Researcher: The target is thioredoxin from Halobacteria: MSESEFVTDEPIHVESVEHFQELVDRDGVVLVDFYADWCGPCKMLEPIVENIAADTDAVVLKVDTEELGQLSAAYQVQSIPNVVFFADGEPKKRVVGMRGEEVLRSVVEELSS

The starting binder is an antibody Fv: VH: QVQLQESGPGLVKPSETLSLTCTVSGKSVSLLSWHWVRQAPGKGLEWLGVIYFNARTTYNTPFTSRLTISVDTSKNQFSLKLSSVTAADTAVYYCARIKVYRDPHWGQGTLVTVSS VL: EIVLTQSPDFQSVTPKEKVTITCRASQSISSRLHWYQQKPDQSPKLLIKHASTLASGIPSRFSGSGSGTDFTLTINSLEAEDAATYYCQQLYSIPYTFGQGTKLEIK

This is the structural model for those sequences.
């Protein structure tokens, strides 16, 4: 296939600390969803962050806290779901717990100038 | 990179307790979730239970009164105890790390036969 | 508890044919379903994770599709080494149940 898929229209599943660092070091908004497979509220958040990835210019990352505990520690994630918003490579805002799509979209819009 | 290996007696007498250990290498057992699955000879796979990062456990309903899963962080192991066994508990027992978005890891399996 | 029903239970197939195995869930499980291959005296080997993602090291003749309640494993151009029993597993809610299995034989 000579054309590539539109990867930024879907959440990106972070594979390593190095992969995370490459992804957050960019212009614009990066929404980082810290989750675990067993987390019920995290399952409810999945379609919400998928919609944000599809409908906005934000890059959406999913970080499995059981695989990447180092990242959870680095960003002081003590409960899940936990969403950390980066703007231009720096963490700017955090939303803890299950929140509605409107709340998360408003943070994306606020950080997008 | 994660490897799991079951160990324990291959023969258990009826009414006694079946006890198995899974040794984990390549990853700390601490603060993660770990599963047990079994397969009776010629039968399908049966999920038994899980121990979560915080040491809480959830067991498949038929096993709630007989099954205990625990973690030993000093040996990097987790274990299964199944009390009051009968011939129906004869199976290959697997330890596993089961994930939704990443490849799961399974032990090689160990046959436990319940017989007098 | 979520029941997974596979079809068929057994199929005898000729090499190079296309094989389709289905798994139906008793309720929606989104895409939280894995497919495994198991040969005699071996542990289950992951083929497909999360309904459609090919597992590491698995040949591209294997593919998965579906979401919700209806899922399909496809083997394009069957090879002799694919004779095995195939299981689906749901990871939506505890207990993480398996289908009853589908046995494929060559010939």
């Amino acid at each position: 296939m000579s054309e590539s898929e539109f990867v930024t229209d879907e959440p990106i599943h972070v594979e390593s600390v190095e992969h995370f660092q490459e992804l957050v070091d960019r212009d614009g908004v990066v929404l980082v969803d810290f989750y675990a497979d067993w987390c019920g509220p995290c399952k409810m958040l999945e379609p919400i962050v998928e919609n944000i990835a599809a409908d906005t210019d934000a890059v959406v990352l999913k970080v499995d806290t059981e695989e990447l505990g180092q990242l959870s520690a680095a960003y002081q994630v003590q409960s899940i779901p936990n969403v950390v918003f980066f703007a231009d490579g720096e963490p700017k805002k955090r939303v803890v717990g299950m929140r509605g799509e409107e709340v998360l979209r408003s943070v994306v819009e606020e950080l997008s100038s | 990179q994660v490897q799991l290996q079951e160990s324990g007696p291959g023969l258990v007498k009826p009414s006694e307790t079946l006890s198995l250990t899974c040794t984990v290498s390549g990853k700390s057992v601490s603060l993660l979730s770990w599963h047990w699955v079994r397969q009776a000879p010629g039968k399908g796979l049966e999920w038994l239970g899980v121990i979560y990062f915080n040491a809480r456990t959830t067991y498949n309903t038929p096993f709630t009164s007989r099954l205990t899963i625990s973690v030993d962080t000093s040996k990097n192991q987790f274990s299964l105890k199944l009390s009051s066994v009968t011939a129906a508990d004869t199976a290959v027992y697997y330890c596993a790390r089961i994930k939704v978005y990443r490849d799961p890891h399974w032990g090689q399996g160990t046959l436990v036969t319940v017989s007098s | 508890e979520i029941v997974l029903t596979q079809s068929p239970d057994f199929q005898s197939v000729t090499p190079k044919e296309k094989v389709t195995i289905t798994c139906r869930a008793s309720q929606s499980i989104s895409s939280r379903l894995h497919w495994y291959q198991q040969k005699p005296d071996q542990s289950p080997k992951l083929l497909i994770k999360h309904a459609s993602t090919l597992a590491s090291g698995i040949p591209s003749r294997f593919s998965g599709s579906g979401s919700g309640t209806d899922f399909t494993l496809t083997i394009n151009s069957l090879e002799a080494e694919d004779a095995a029993t195939y299981y689906c597993q749901q990871l939506y809610s505890i207990p993480y149940t398996f289908g009853q299995g589908t046995k494929l034989e060559i010939k």

Where do they meet?

Modeller: At a largely acidic site. The target's loops present Asp37, Glu66 and Glu67 alongside His13 and Trp38, its strands add Tyr35 and Asp64, and Lys43 and Glu46 are helical. Binder residues are marked HC for heavy chain or LC for light chain, numbered sequentially along each. Every structure and outcome here is a computed prediction, not a measurement.

Researcher: The first round changes LC arginine 32 to aspartate. What happens?

Modeller: The mutation is predicted to be neutral, so the starting design remains the current lead. In CDR-L1, LC Arg32 rests against the target's Lys43 and forms a salt bridge with its Glu46. Aspartate pairs with Lys43 instead, but puts a negative charge near Glu46. A backbone hydrogen bond to Lys43 also shifts from LC Tyr92 to LC Leu91. The gains and losses may roughly cancel.

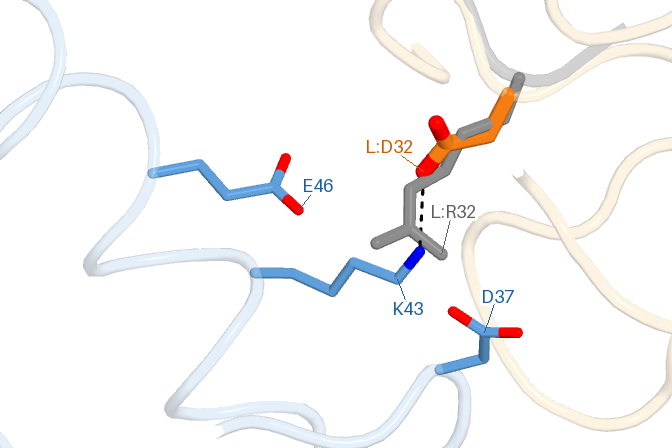
LC arginine 32 to aspartate, with the old side chain gray, the new one orange, and target Asp37, Lys43 and Glu46 blue. These views use one predicted model apiece and draw its polar contacts as dashes; a bond that most other predictions lack is treated as absent in the text.

Researcher: What about LC arginine 32 to glutamine?

Modeller: That variant is a much poorer predicted binder, with no reliable placement on the target. Being uncharged, glutamine can form neither arginine's salt bridge to target Glu46 nor aspartate's to Lys43, which may account for the loss.

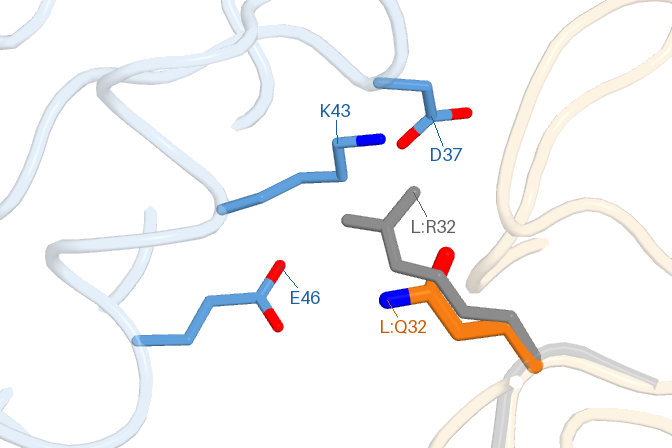
LC arginine 32 to glutamine, overlaid on the earlier design's pose, with target Asp37, Lys43 and Glu46.

Researcher: And HC leucine 32 to aspartate?

Modeller: It is predicted to diminish binding sharply. This CDR-H1 leucine lies against target Glu66. The variant's pose is uncertain, but a carboxylate here would plausibly repel that glutamate.

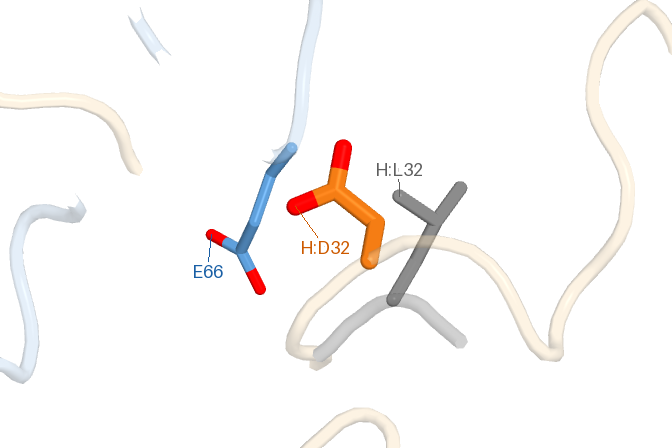
HC leucine 32 to aspartate, with target Glu66.

Researcher: How does HC phenylalanine 53 to proline fare?

Modeller: It gives a better predicted binder, which becomes the current lead. In CDR-H2, the phenylalanine leans on target Trp38, whereas proline sits against Glu66. Proline restricts the backbone, so it may hold the loop in a shape that suits this surface.

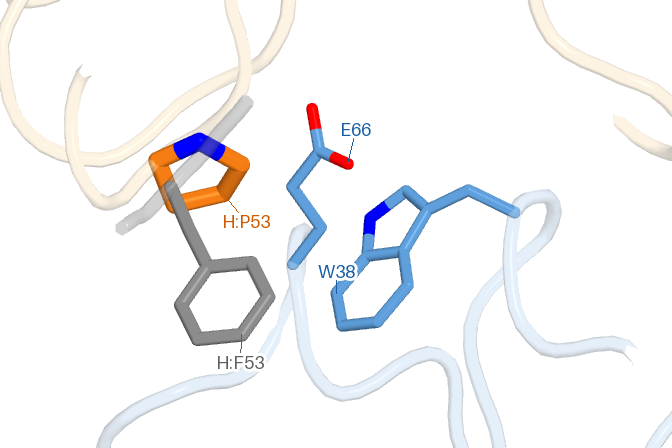
HC phenylalanine 53 to proline, with target Trp38 and Glu66.

Researcher: With HC Pro53 in place, what does LC arginine 32 to aspartate do?

Modeller: Here it is predicted to be strongly deleterious. In the current lead, the arginine hydrogen-bonds to the backbone of target Asp37, besides contacting Lys43 and Glu46. Aspartate again bridges to Lys43 while sitting near the like charge of Glu46. LC Tyr96 gains a hydrogen bond to the Asp37 backbone, but HC Tyr101 loses one to Glu46, and LC Tyr92 loses its backbone bond to Lys43. In this setting, the losses seem to outweigh the gains.

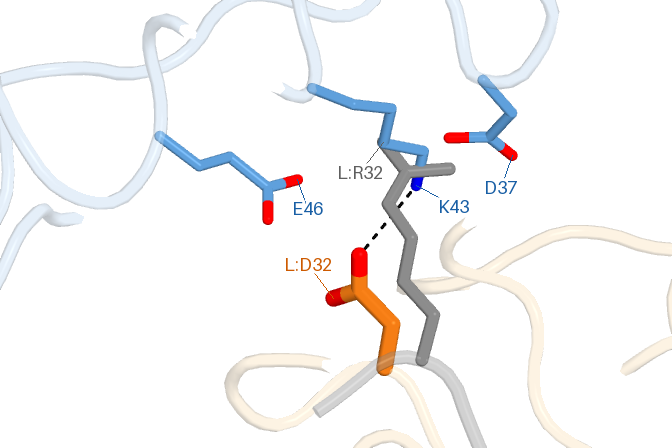
LC arginine 32 to aspartate, with target Asp37, Lys43 and Glu46.

Researcher: What comes of HC serine 33 to arginine?

Modeller: A far poorer predicted binder. This CDR-H1 serine hydrogen-bonds to target Glu66 through both backbone and side chain. Arginine yields no dependable pose. Its charge suits an acidic site, but it is probably too large to reproduce that close arrangement.

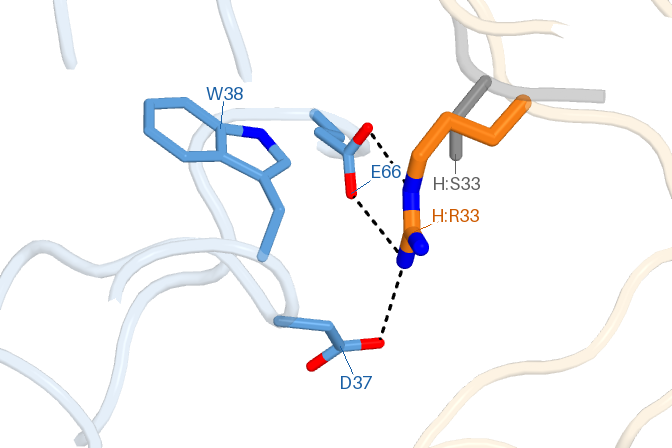
HC serine 33 to arginine, with target Asp37, Trp38 and Glu66.

Researcher: And HC lysine 99 to glycine?

Modeller: That is predicted to diminish binding greatly. From CDR-H3, the lysine forms salt bridges with target Asp37, Asp64, Glu66 and Glu67, and also lies against Glu67. Glycine offers this acidic cluster neither charge nor reach, which is probably why no convincing complex emerges.

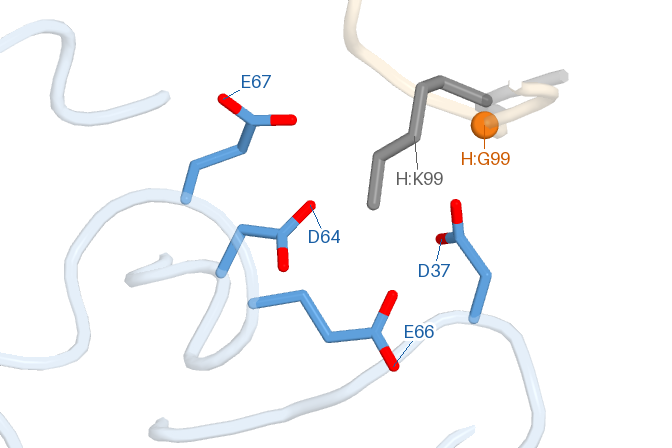
HC lysine 99 to glycine, with target Asp37, Asp64, Glu66 and Glu67.

Researcher: The next round takes HC leucine 32 to isoleucine. What is the result?

Modeller: The mutation is predicted to be deleterious. Leucine fits against target Glu66, while isoleucine only grazes it. The two are equal in size, so branching closer to the backbone appears to spoil the fit.

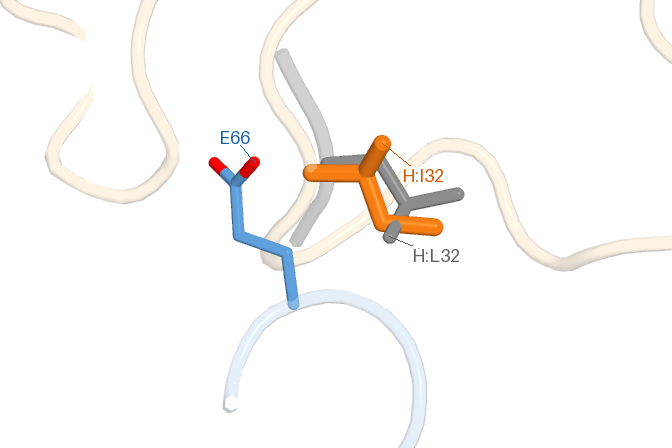
HC leucine 32 to isoleucine, with target Glu66.

Researcher: What about HC serine 33 to asparagine?

Modeller: It makes a much poorer predicted binder. Serine's hydrogen bonds to target Glu66 give way to an unsettled pose. Asparagine can also donate hydrogen bonds, so this result and the arginine one suggest that serine's small size and geometry matter.

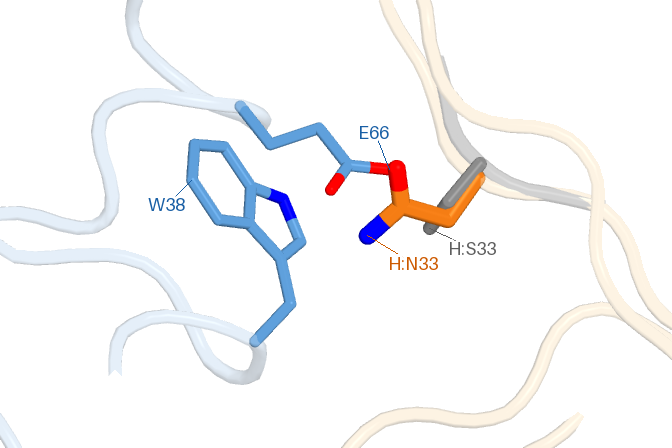
HC serine 33 to asparagine, overlaid on the earlier design's pose, with target Trp38 and Glu66.

Researcher: And HC tyrosine 52 to leucine?

Modeller: This is predicted to boost binding, and it joins HC Pro53 in the current lead. Both side chains press against target Trp38 from CDR-H2, so the contacts do not explain the gain. The smaller leucine may simply fit the indole ring more comfortably.

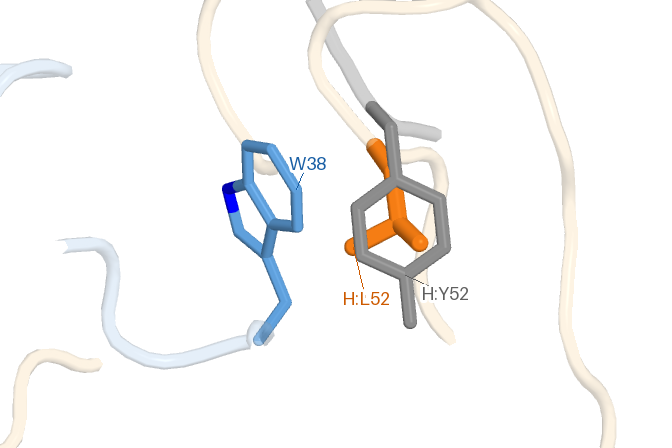
HC tyrosine 52 to leucine, with target Trp38.

Researcher: With HC Leu52 and Pro53 in place, what does LC arginine 32 to aspartate do?

Modeller: Now it is predicted to be beneficial, and the current lead takes it on. Arginine's contacts with target Asp37, Lys43 and Glu46 again give way to a salt bridge with Lys43 and a like charge near Glu46. LC Tyr92 loses its backbone bond to Lys43, and HC Tyr101 loses contact with target Lys62. The local trade is much the same as before, so it cannot explain the differing outcomes. The effect apparently depends on the accompanying HC residues.

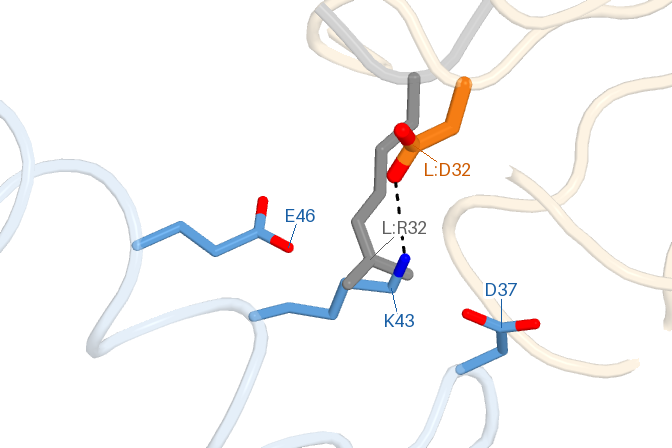
LC arginine 32 to aspartate, shown with target Asp37, Lys43 and Glu46.

Researcher: How does HC leucine 31 to aspartate fare?

Modeller: Predicted binding is about unchanged, and the current lead stays. Neither residue keeps a consistent contact with the target from this CDR-H1 position, which may be why aspartate is tolerated here but not at HC position 32.

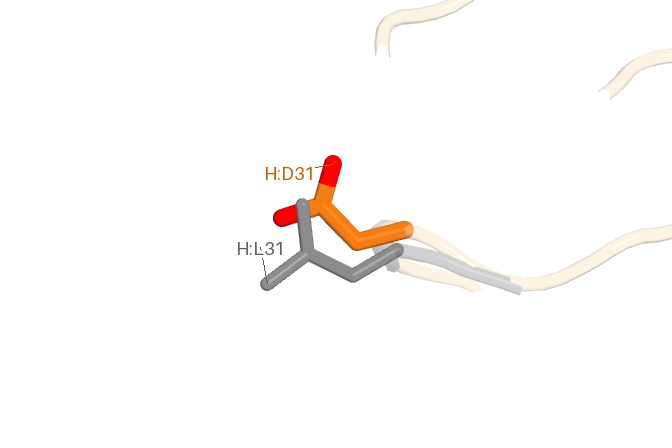
HC leucine 31 to aspartate, with no target residue near enough to draw.

Researcher: What does HC lysine 99 to glycine do in this lead?

Modeller: Once more, it is predicted to be strongly deleterious. The lysine here bridges target Asp37, Asp64 and Glu66 and rests on Glu67. Without it the binder cannot be placed reliably, suggesting that the accumulated mutations do not replace this anchor.

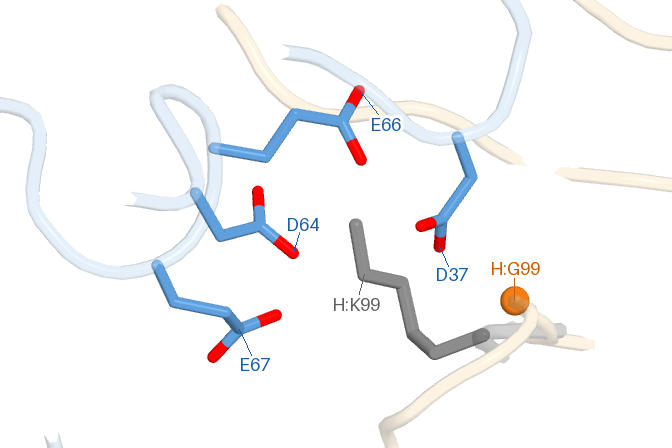
HC lysine 99 to glycine, overlaid on the earlier design's pose, with target Asp37, Asp64, Glu66 and Glu67.

Researcher: And HC tyrosine 101 to threonine?

Modeller: The result is a far poorer predicted binder. The CDR-H3 tyrosine lies against target His13 and Tyr35, which threonine scarcely reaches. Threonine retains a hydroxyl, so the missing ingredient is probably the ring's length and broad surface.

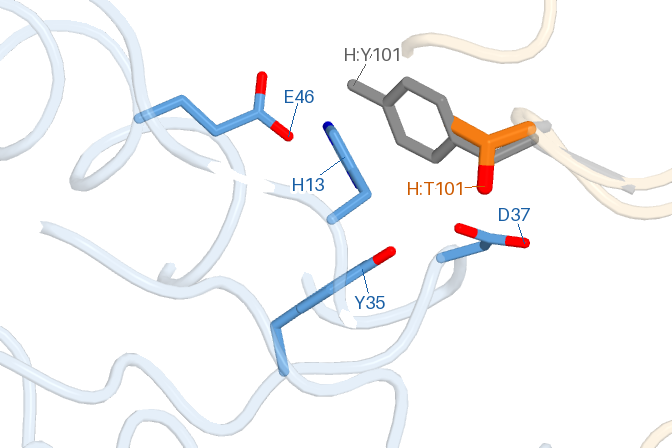
HC tyrosine 101 to threonine, with target His13, Tyr35, Asp37 and Glu46.

Researcher: What about LC tyrosine 96 to histidine?

Modeller: It is predicted to diminish binding. From CDR-L3, the tyrosine hydrogen-bonds to the backbone of target Asp37. Histidine makes no lasting contact, probably because it is too short to span the gap.

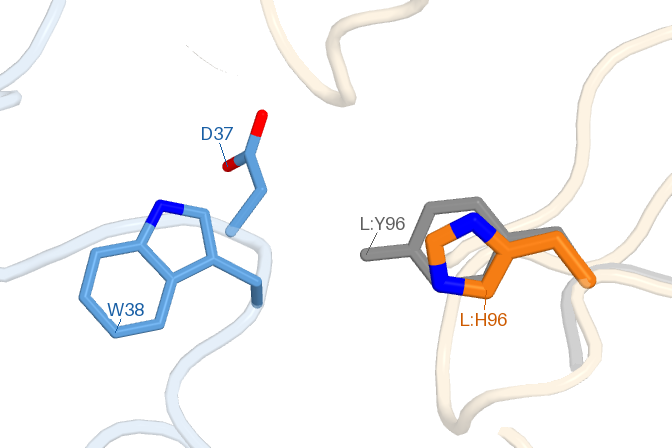
LC tyrosine 96 to histidine, with target Asp37 and Trp38.

Researcher: Which design ranks highest overall?

Modeller: The one combining HC tyrosine 52 to leucine, HC phenylalanine 53 to proline and LC arginine 32 to aspartate. It is a far better predicted binder than the start, with a confidently modelled interface.

Its sequence is: VH: QVQLQESGPGLVKPSETLSLTCTVSGKSVSLLSWHWVRQAPGKGLEWLGVILPNARTTYNTPFTSRLTISVDTSKNQFSLKLSSVTAADTAVYYCARIKVYRDPHWGQGTLVTVSS VL: EIVLTQSPDFQSVTPKEKVTITCRASQSISSDLHWYQQKPDQSPKLLIKHASTLASGIPSRFSGSGSGTDFTLTINSLEAEDAATYYCQQLYSIPYTFGQGTKLEIK

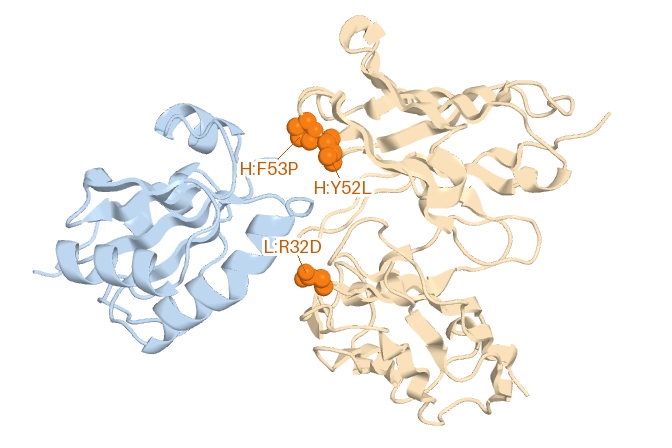
The whole final complex, with the target pale blue, the binder pale orange, and side chains that differ from the start as orange spheres.

Researcher: So what does this target want from a binder?

Modeller: The predictions favor positive charge facing the target's acidic cluster, notably HC Lys99. HC Lys27 and Arg97 also form salt bridges there, though neither is varied. At target Glu66, they favor the shape of HC Leu32 and the small, hydrogen-bonding HC Ser33. Near target Trp38, compact HC Leu52 and Pro53 outrank the original aromatics. Tyrosine is preferred where reach seems to matter: HC Tyr101 against target His13 and Tyr35, and LC Tyr96 at the target's Asp37 backbone. LC Asp32, facing target Lys43, comes out ahead only with both CDR-H2 mutations present.

The predictions disfavor removing the HC Lys99 side chain, enlarging HC Ser33, putting an acid or an early branch at HC position 32, and shortening HC Tyr101 or LC Tyr96. Glutamine at LC position 32 is also disfavored, at least in the starting design.